# A nanobody against Arabidopsis cysteine-rich repeat secretory protein 19

The target is the Gnk2-homologous domain of putative cysteine-rich repeat secretory protein 19 from Arabidopsis thaliana.

Target sequence: PSAKNLIGNSISLEERLHLLNNLTKIAVTKIDKNIEGIKKPVLYAAGEKRLGTKSLYGMVQCSADLSVQGCNECMLYYIVHFQECWESKQGVRVLSRSCNFRYELYPF

Starting nanobody, numbered sequentially: QVQLVESGGGVVQPGRSLRLSCAASGFTSGVLTMGWYRQAPGKQRELVARIIIPFDRINYADSVKGRFTISRDNSKNTMYLQMNSLKPEDTAVYYCAALRLTSDGLFYMHWGQGTQVTVSS

Predicted structure:
Amino acid sequence: PSAKNLIGNSISLEERLHLLNNLTKIAVTKIDKNIEGIKKPVLYAAGEKRLGTKSLYGMVQCSADLSVQGCNECMLYYIVHFQECWESKQGVRVLSRSCNFRYELYPF
Amino acid sequence: QVQLVESGGGVVQPGRSLRLSCAASGFTSGVLTMGWYRQAPGKQRELVARIIIPFDRINYADSVKGRFTISRDNSKNTMYLQMNSLKPEDTAVYYCAALRLTSDGLFYMHWGQGTQVTVSS
């Protein structure tokens, strides 16, 4: 199924980007409370967004050894370099050694 | 304020050419890709051509390879789509689009209003 629509029932590219942005921000700002005195972001986030009659489910994860900047740069790289591969799809998983992201119209 | 404004659409006969322009303004930083999409009535919007700016790469849809050429002029903040050997199947509204990364680290897709291209005898 196509991942784009100016009119109709599909989740727009903008909504999928908004979810990825939100999850990336959570991943790099939320502090792991299991390590007292050390401010280390969890580098992971998952969530959903209700969009009319549909829900969009997403996940962002960066390697634990990445900095905040490193995680953001990894996400940038894969969003930009593989834009043509994921932008038309209502569900996708983009994997690398340093970061990955996924969104689907169903929980995972 | 980010704006993308398309121009150059029109009605032409099969086999003729058109050149579309996309004037961009309000982009202070962070434009990562710029491209053209099209949508025919009752069809889903599809990518036509995209420039990946940091790496100077260009992607074309298979249906337009060899006929269409995307380019840009940084001095004028303008992107172009040269459309040669036009076919009735190219009839659509053509949209300029840009993916931008803000200083706050957020991605935004910006769209123009579209320009109609009609190829008919």

All structures and outcomes here are computed predictions, and none has been checked by experiment.

## The CDR loops and the target's helices

The first mutant is T33L in CDR1, where the binder's threonine hydrogen-bonds to target Q83. Modelled against the target, this variant shows a large loss in affinity. The binder can no longer be placed reliably, so there are no new contacts to read. Leucine lacks the hydroxyl and may also be too bulky. The starting design remains the template, the best design so far.

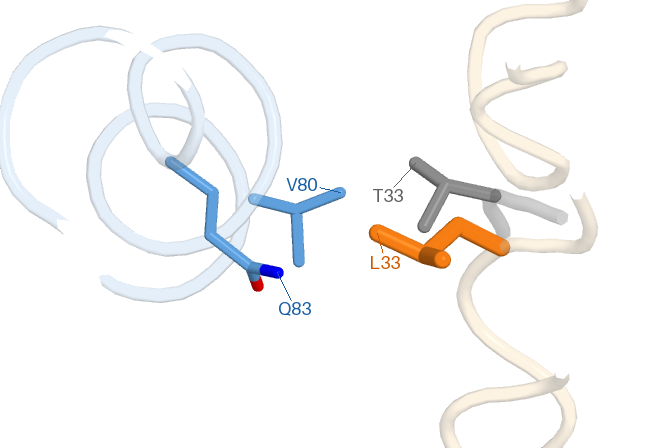
T33L beside target V80 and Q83, with the old side chain gray, the new one orange and target residues blue. The close-ups each come from a single predicted structure, whose polar contacts are dashed; only those that persist from model to model count as bonds in the text.

Next is I58T, at a CDR2 position with no persistent target contact. In summary, the prediction is an improvement, and T58 enters the template. The threonine makes no lasting contact either, so the contacts do not explain the gain.

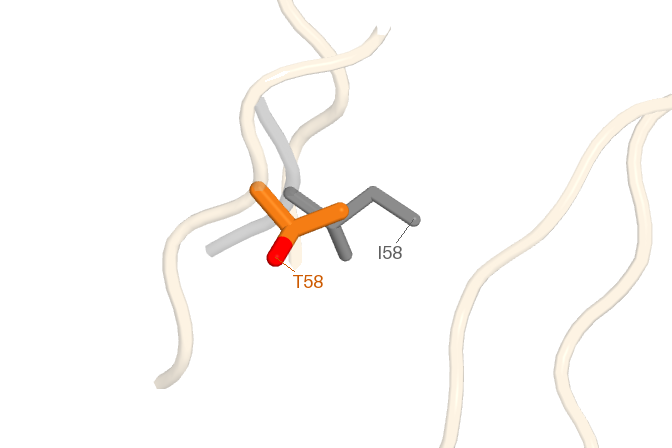
I58T, with no target residue close enough to draw.

L32Q, I52N, P54K and F107L come together. Binder L32 rests on target L76 and V80, I52 meets target H81, P54 has no regular partner, and F107 covers target L17, N21, L76 and I79. Here's the deal with this mutant: it is predicted to bind better, and all four changes are carried forward.

The new residues converge on target V80: Q32 lies against it, N52 hydrogen-bonds to its backbone, and K54 grazes it. Binder L107 reaches it too, while retaining target L17, L76 and I79 and a backbone hydrogen bond to target N21. A branched leucine may fit this hydrophobic patch better than a flat ring, but no single change can take the credit.

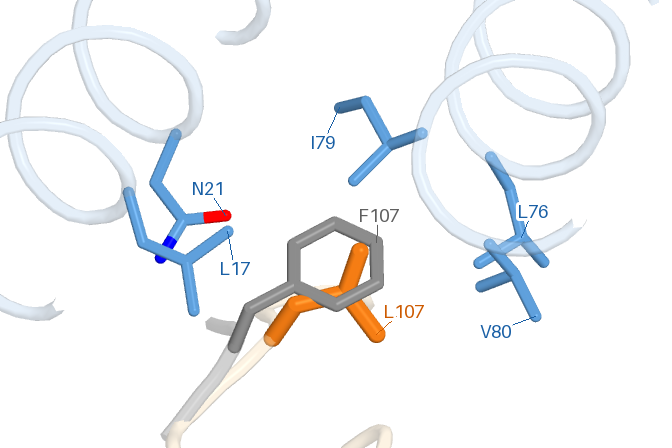
F107L among target L17, N21, L76, I79 and V80.

## The margins of CDR3 and CDR2

R100V replaces a CDR3 arginine that has no consistent contact with the target. Assuming the binder acquires it, the complex is expected to be about as stable as before, so the template stays. The valine also finds no partner. Binder L99 gains packing while F55 and L107 lose some, and these shifts may cancel.

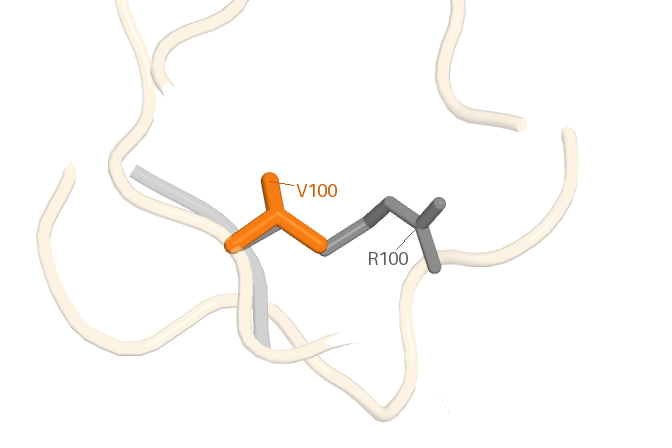
R100V, with no target residue within drawing range.

L106M alters a binder leucine lying against target N21. Following this change, the modelled complex shows essentially unchanged binding, and L106 is kept. The methionine leans on target K25 instead, apparently trading one peripheral contact for another of similar worth.

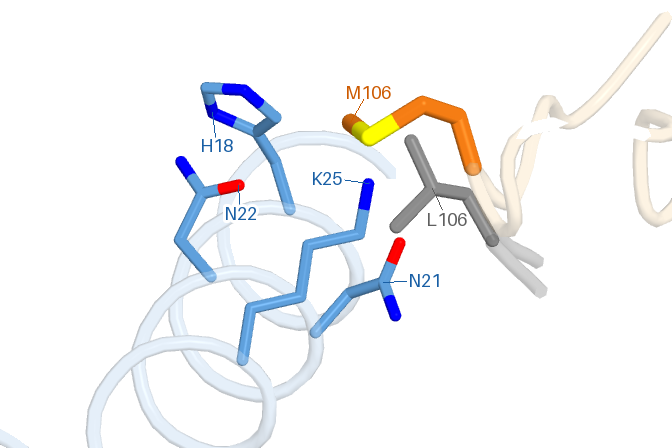
L106M near target H18, N21, N22 and K25.

R57Y removes a CDR2 arginine that hydrogen-bonds to the backbone and side chain of target H81 and forms a salt bridge with target E84. Against the target, this variant shows no real change in predicted affinity and is not adopted. Tyrosine keeps only the bond to the backbone, which suggests that the salt bridge is dispensable or offset by new contacts elsewhere.

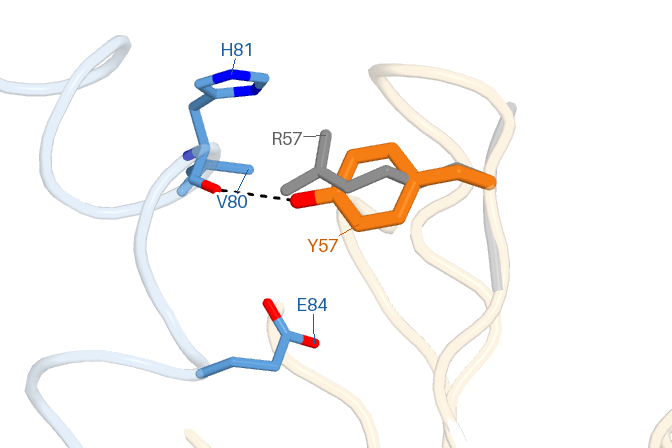
R57Y beside target V80, H81 and E84.

The next mutant combines D56G, R100V and Y108V. Binder D56 and R100 have no settled contacts, and Y108 only brushes target L17. The computed result is an improvement, and this becomes the template.

G56 and V100 still lack partners, and V108 touches just as lightly. Elsewhere, binder Q44 and N52 gain hydrogen bonds to target S10 and H81 respectively, and binder L99 settles on target V80. The benefit looks indirect, perhaps through loop shape. Since R100V alone is neutral, the other changes or the combination probably matter.

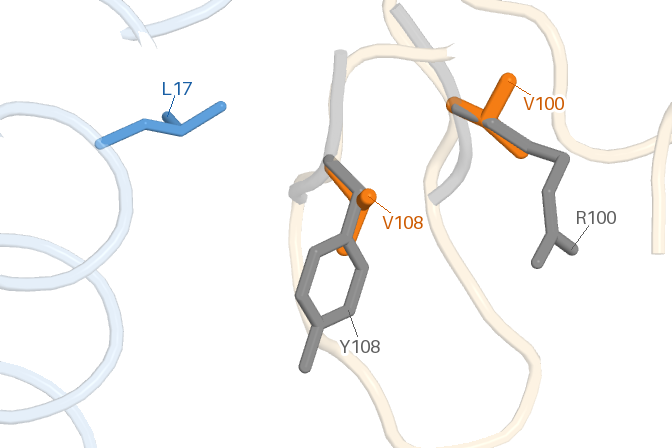
Y108V and R100V, shown with target L17.

T58I, V100R, L107F and V108Y restore four starting residues. Binder T58 and V100 lack steady contacts, V108 skims target L17, and L107 sits on target L76, I79 and V80, its backbone bonded to target N21. Here the story is that predicted binding is far worse, and the template stands.

F107 touches more of the target than leucine does, adding packing against target L17 and N21, so a wider footprint is no guarantee. The other three make no lasting contacts, and the interactions just gained by binder Q44, N52 and L99 disappear. Undoing the favorable I58T may contribute, but the blame cannot be divided.

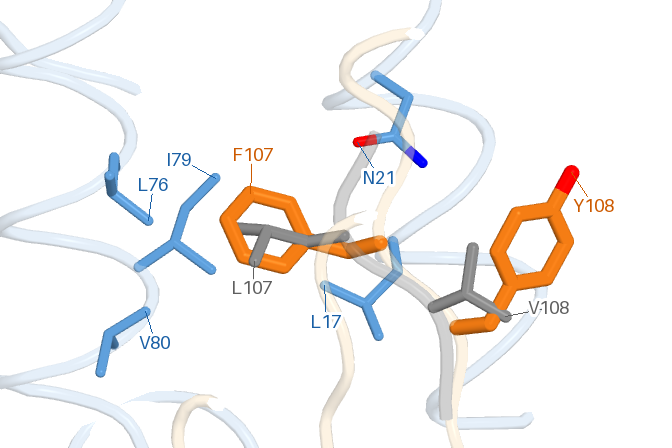
L107F and V108Y with target L17, N21, L76, I79 and V80.

## Around target V80 and H81

In the mutant carrying Q32L, N52I and F55Y, the outgoing Q32 contacts target V80, while N52 hydrogen-bonds to target H81 and F55 lies against that histidine. With these changes, the complex is expected to be less stable, so they are dropped.

L32 holds target V80 and Y55 spans target Y77 and H81, but I52 makes only glancing contact. The bond from binder T33 to target Q83 is lost, as is packing by binder L99 and L101. Those losses may matter more than the local swaps.

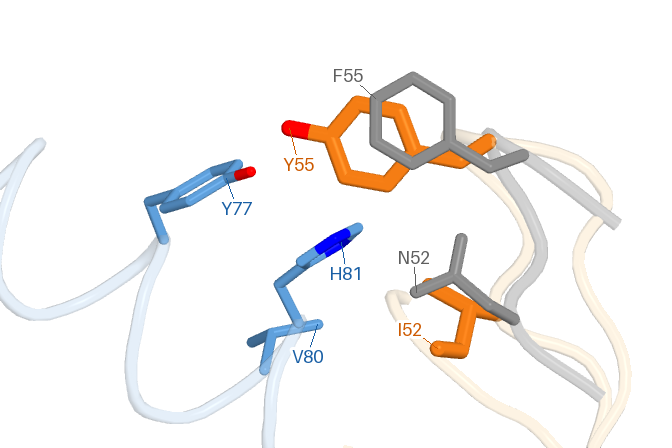
F55Y and N52I near target Y77, V80 and H81.

N52I and F55Y appear again, now with V31I and R57K. Binder V31 has no regular partner, while N52, F55 and R57 all engage target H81. Following these changes, predicted binding is about the same, and the template is retained.

I52 and Y55 both nestle against target H81, while I31 and K57 make no persistent contact. Packing can apparently stand in for hydrogen bonds here. Unlike the previous mutant, this one keeps binder Q32 and the T33 bond, which might explain the difference.

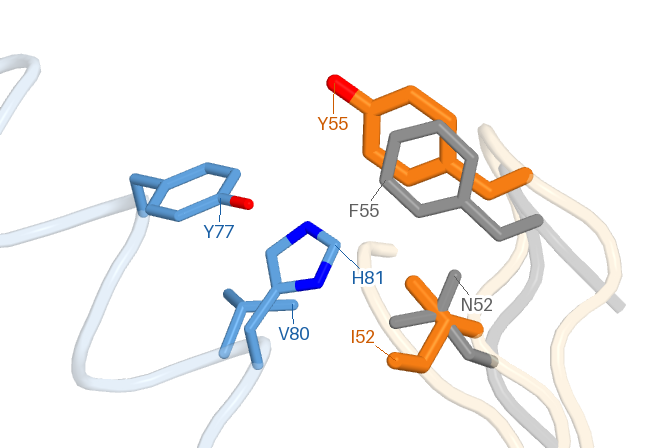
N52I and F55Y with target Y77, V80 and H81.

## The base of CDR3 and target L13 and L17

T33A, V108T and M109F are tried together. Binder T33 bonds to target Q83, V108 grazes target L17, and M109 lies across target L13 and L17. This variant shows a loss in computed affinity and is set aside.

A33 can barely reach target Q83, F109 keeps only target L13, and T108 remains marginal. Either the missing hydroxyl or the exchange of a flexible methionine for a rigid ring could be responsible.

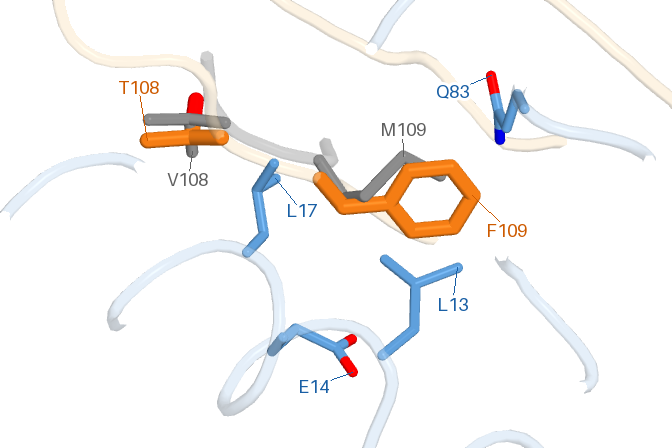
M109F and V108T with target L13, E14, L17 and Q83.

G56D, V108Y and M109Q replace a glycine without target contacts and the same valine and methionine, which meet target L17 and, for the methionine, L13. In sum, the prediction is a setback, and the template holds.

Q109 contacts target L13 and E14 but loses L17, Y108 brushes target L17 and N21, and D56 has no partner. A polar amide is probably a poor cover for two leucines, although the two reversions may also cost something.

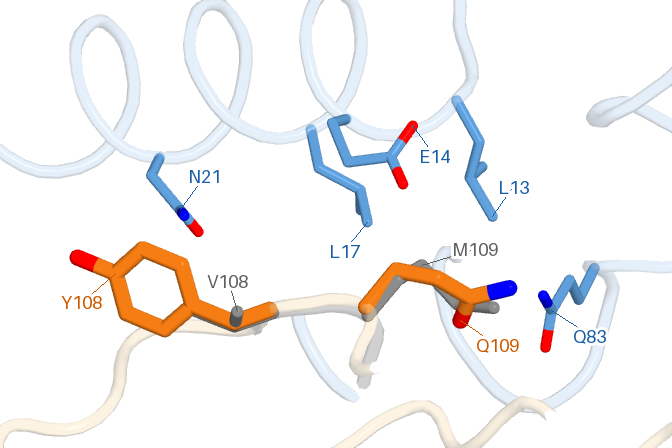
M109Q and V108Y with target L13, E14, L17, N21 and Q83.

## From target V80 to E87

Q32V, T33S and R57G alter binder residues that touch target V80, Q83 and the H81 backbone, respectively. The upshot is that this mutant is predicted to bind about the same, and it is not carried forward.

V32 still meets target V80, S33 preserves the hydrogen bond to target Q83, and G57 loses contact. Alongside the leucine and alanine mutants, this suggests that position 33 needs a small side chain with a hydroxyl.

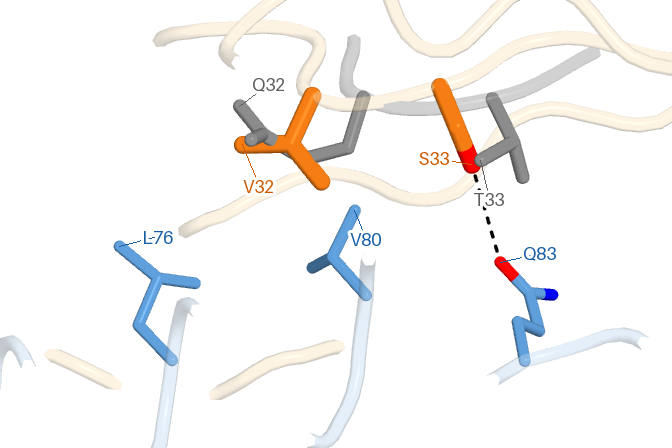
T33S and Q32V near target L76, V80 and Q83.

N52R replaces the binder asparagine bonded to target H81. If the binder takes this change, the complex is expected to be about as stable as before, so N52 stays. The arginine lies along target H81, bonds to its backbone and forms a salt bridge with target E84. Binder F55 loses its hold on the histidine, which, with the cost of ordering a long side chain, may offset those gains.

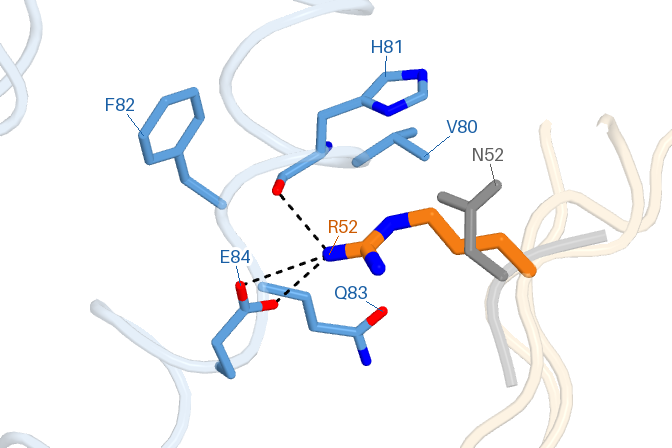
N52R beside target V80, H81, F82, Q83 and E84.

R50T shortens a CDR2 arginine that rests on target Q83 and forms a salt bridge with target E87. Following this change, the modelled complex shows impaired binding, and R50 is kept. Threonine scarcely reaches the glutamate and carries no charge. Because this change stands alone, it is good evidence that arginine's length, charge or both matter here.

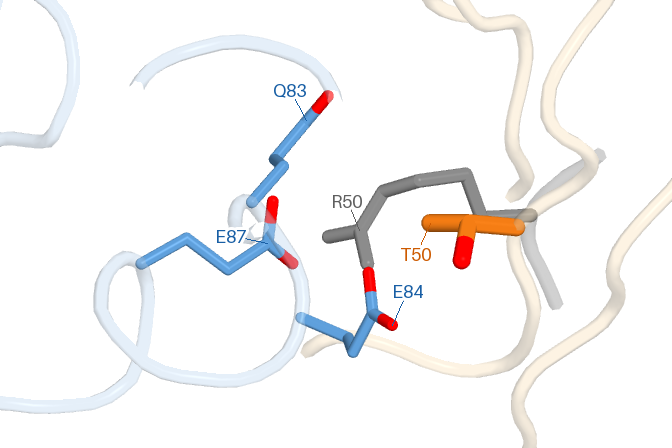
R50T beside target Q83, E84 and E87.

## The whole interface

The best design is the template carrying L32Q, I52N, P54K, D56G, I58T, R100V, F107L and Y108V. It is predicted to bind far better than the start, with a confidently modelled interface.

Final sequence: QVQLVESGGGVVQPGRSLRLSCAASGFTSGVQTMGWYRQAPGKQRELVARINIKFGRTNYADSVKGRFTISRDNSKNTMYLQMNSLKPEDTAVYYCAALVLTSDGLLVMHWGQGTQVTVSS

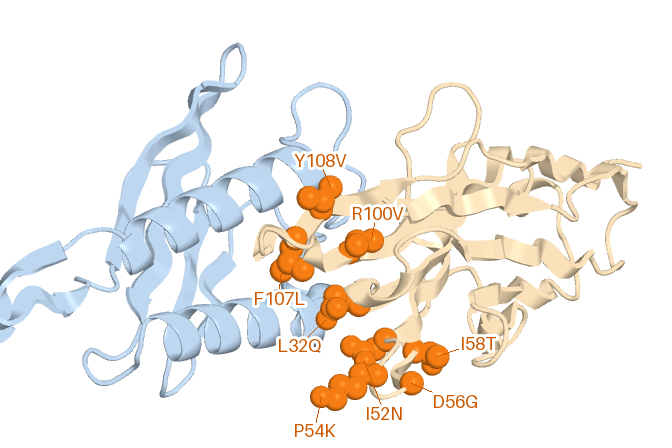
The final complex, with the target pale blue, the binder pale orange and side chains that differ from the start as orange spheres.

The predictions favor an aliphatic CDR3 over the target's hydrophobic helical surface: L107 on target L76, I79 and V80, M109 on target L13 and L17, and binder L99 and L101 in support. They also favor two polar anchors, a small hydroxyl-bearing residue at binder position 33 for target Q83 and an arginine at 50 for target E87.

Binder positions 52, 57 and 106 are more forgiving. Threonine at 58 helps without lasting contact, and G56 and V108 belong to a favorable combination. The clearest changes to avoid are leucine at 33 and threonine at 50. Aromatic residues at 107 to 109, glutamine at 109 and alanine at 33 also look unfavorable, though that evidence comes only from combined changes.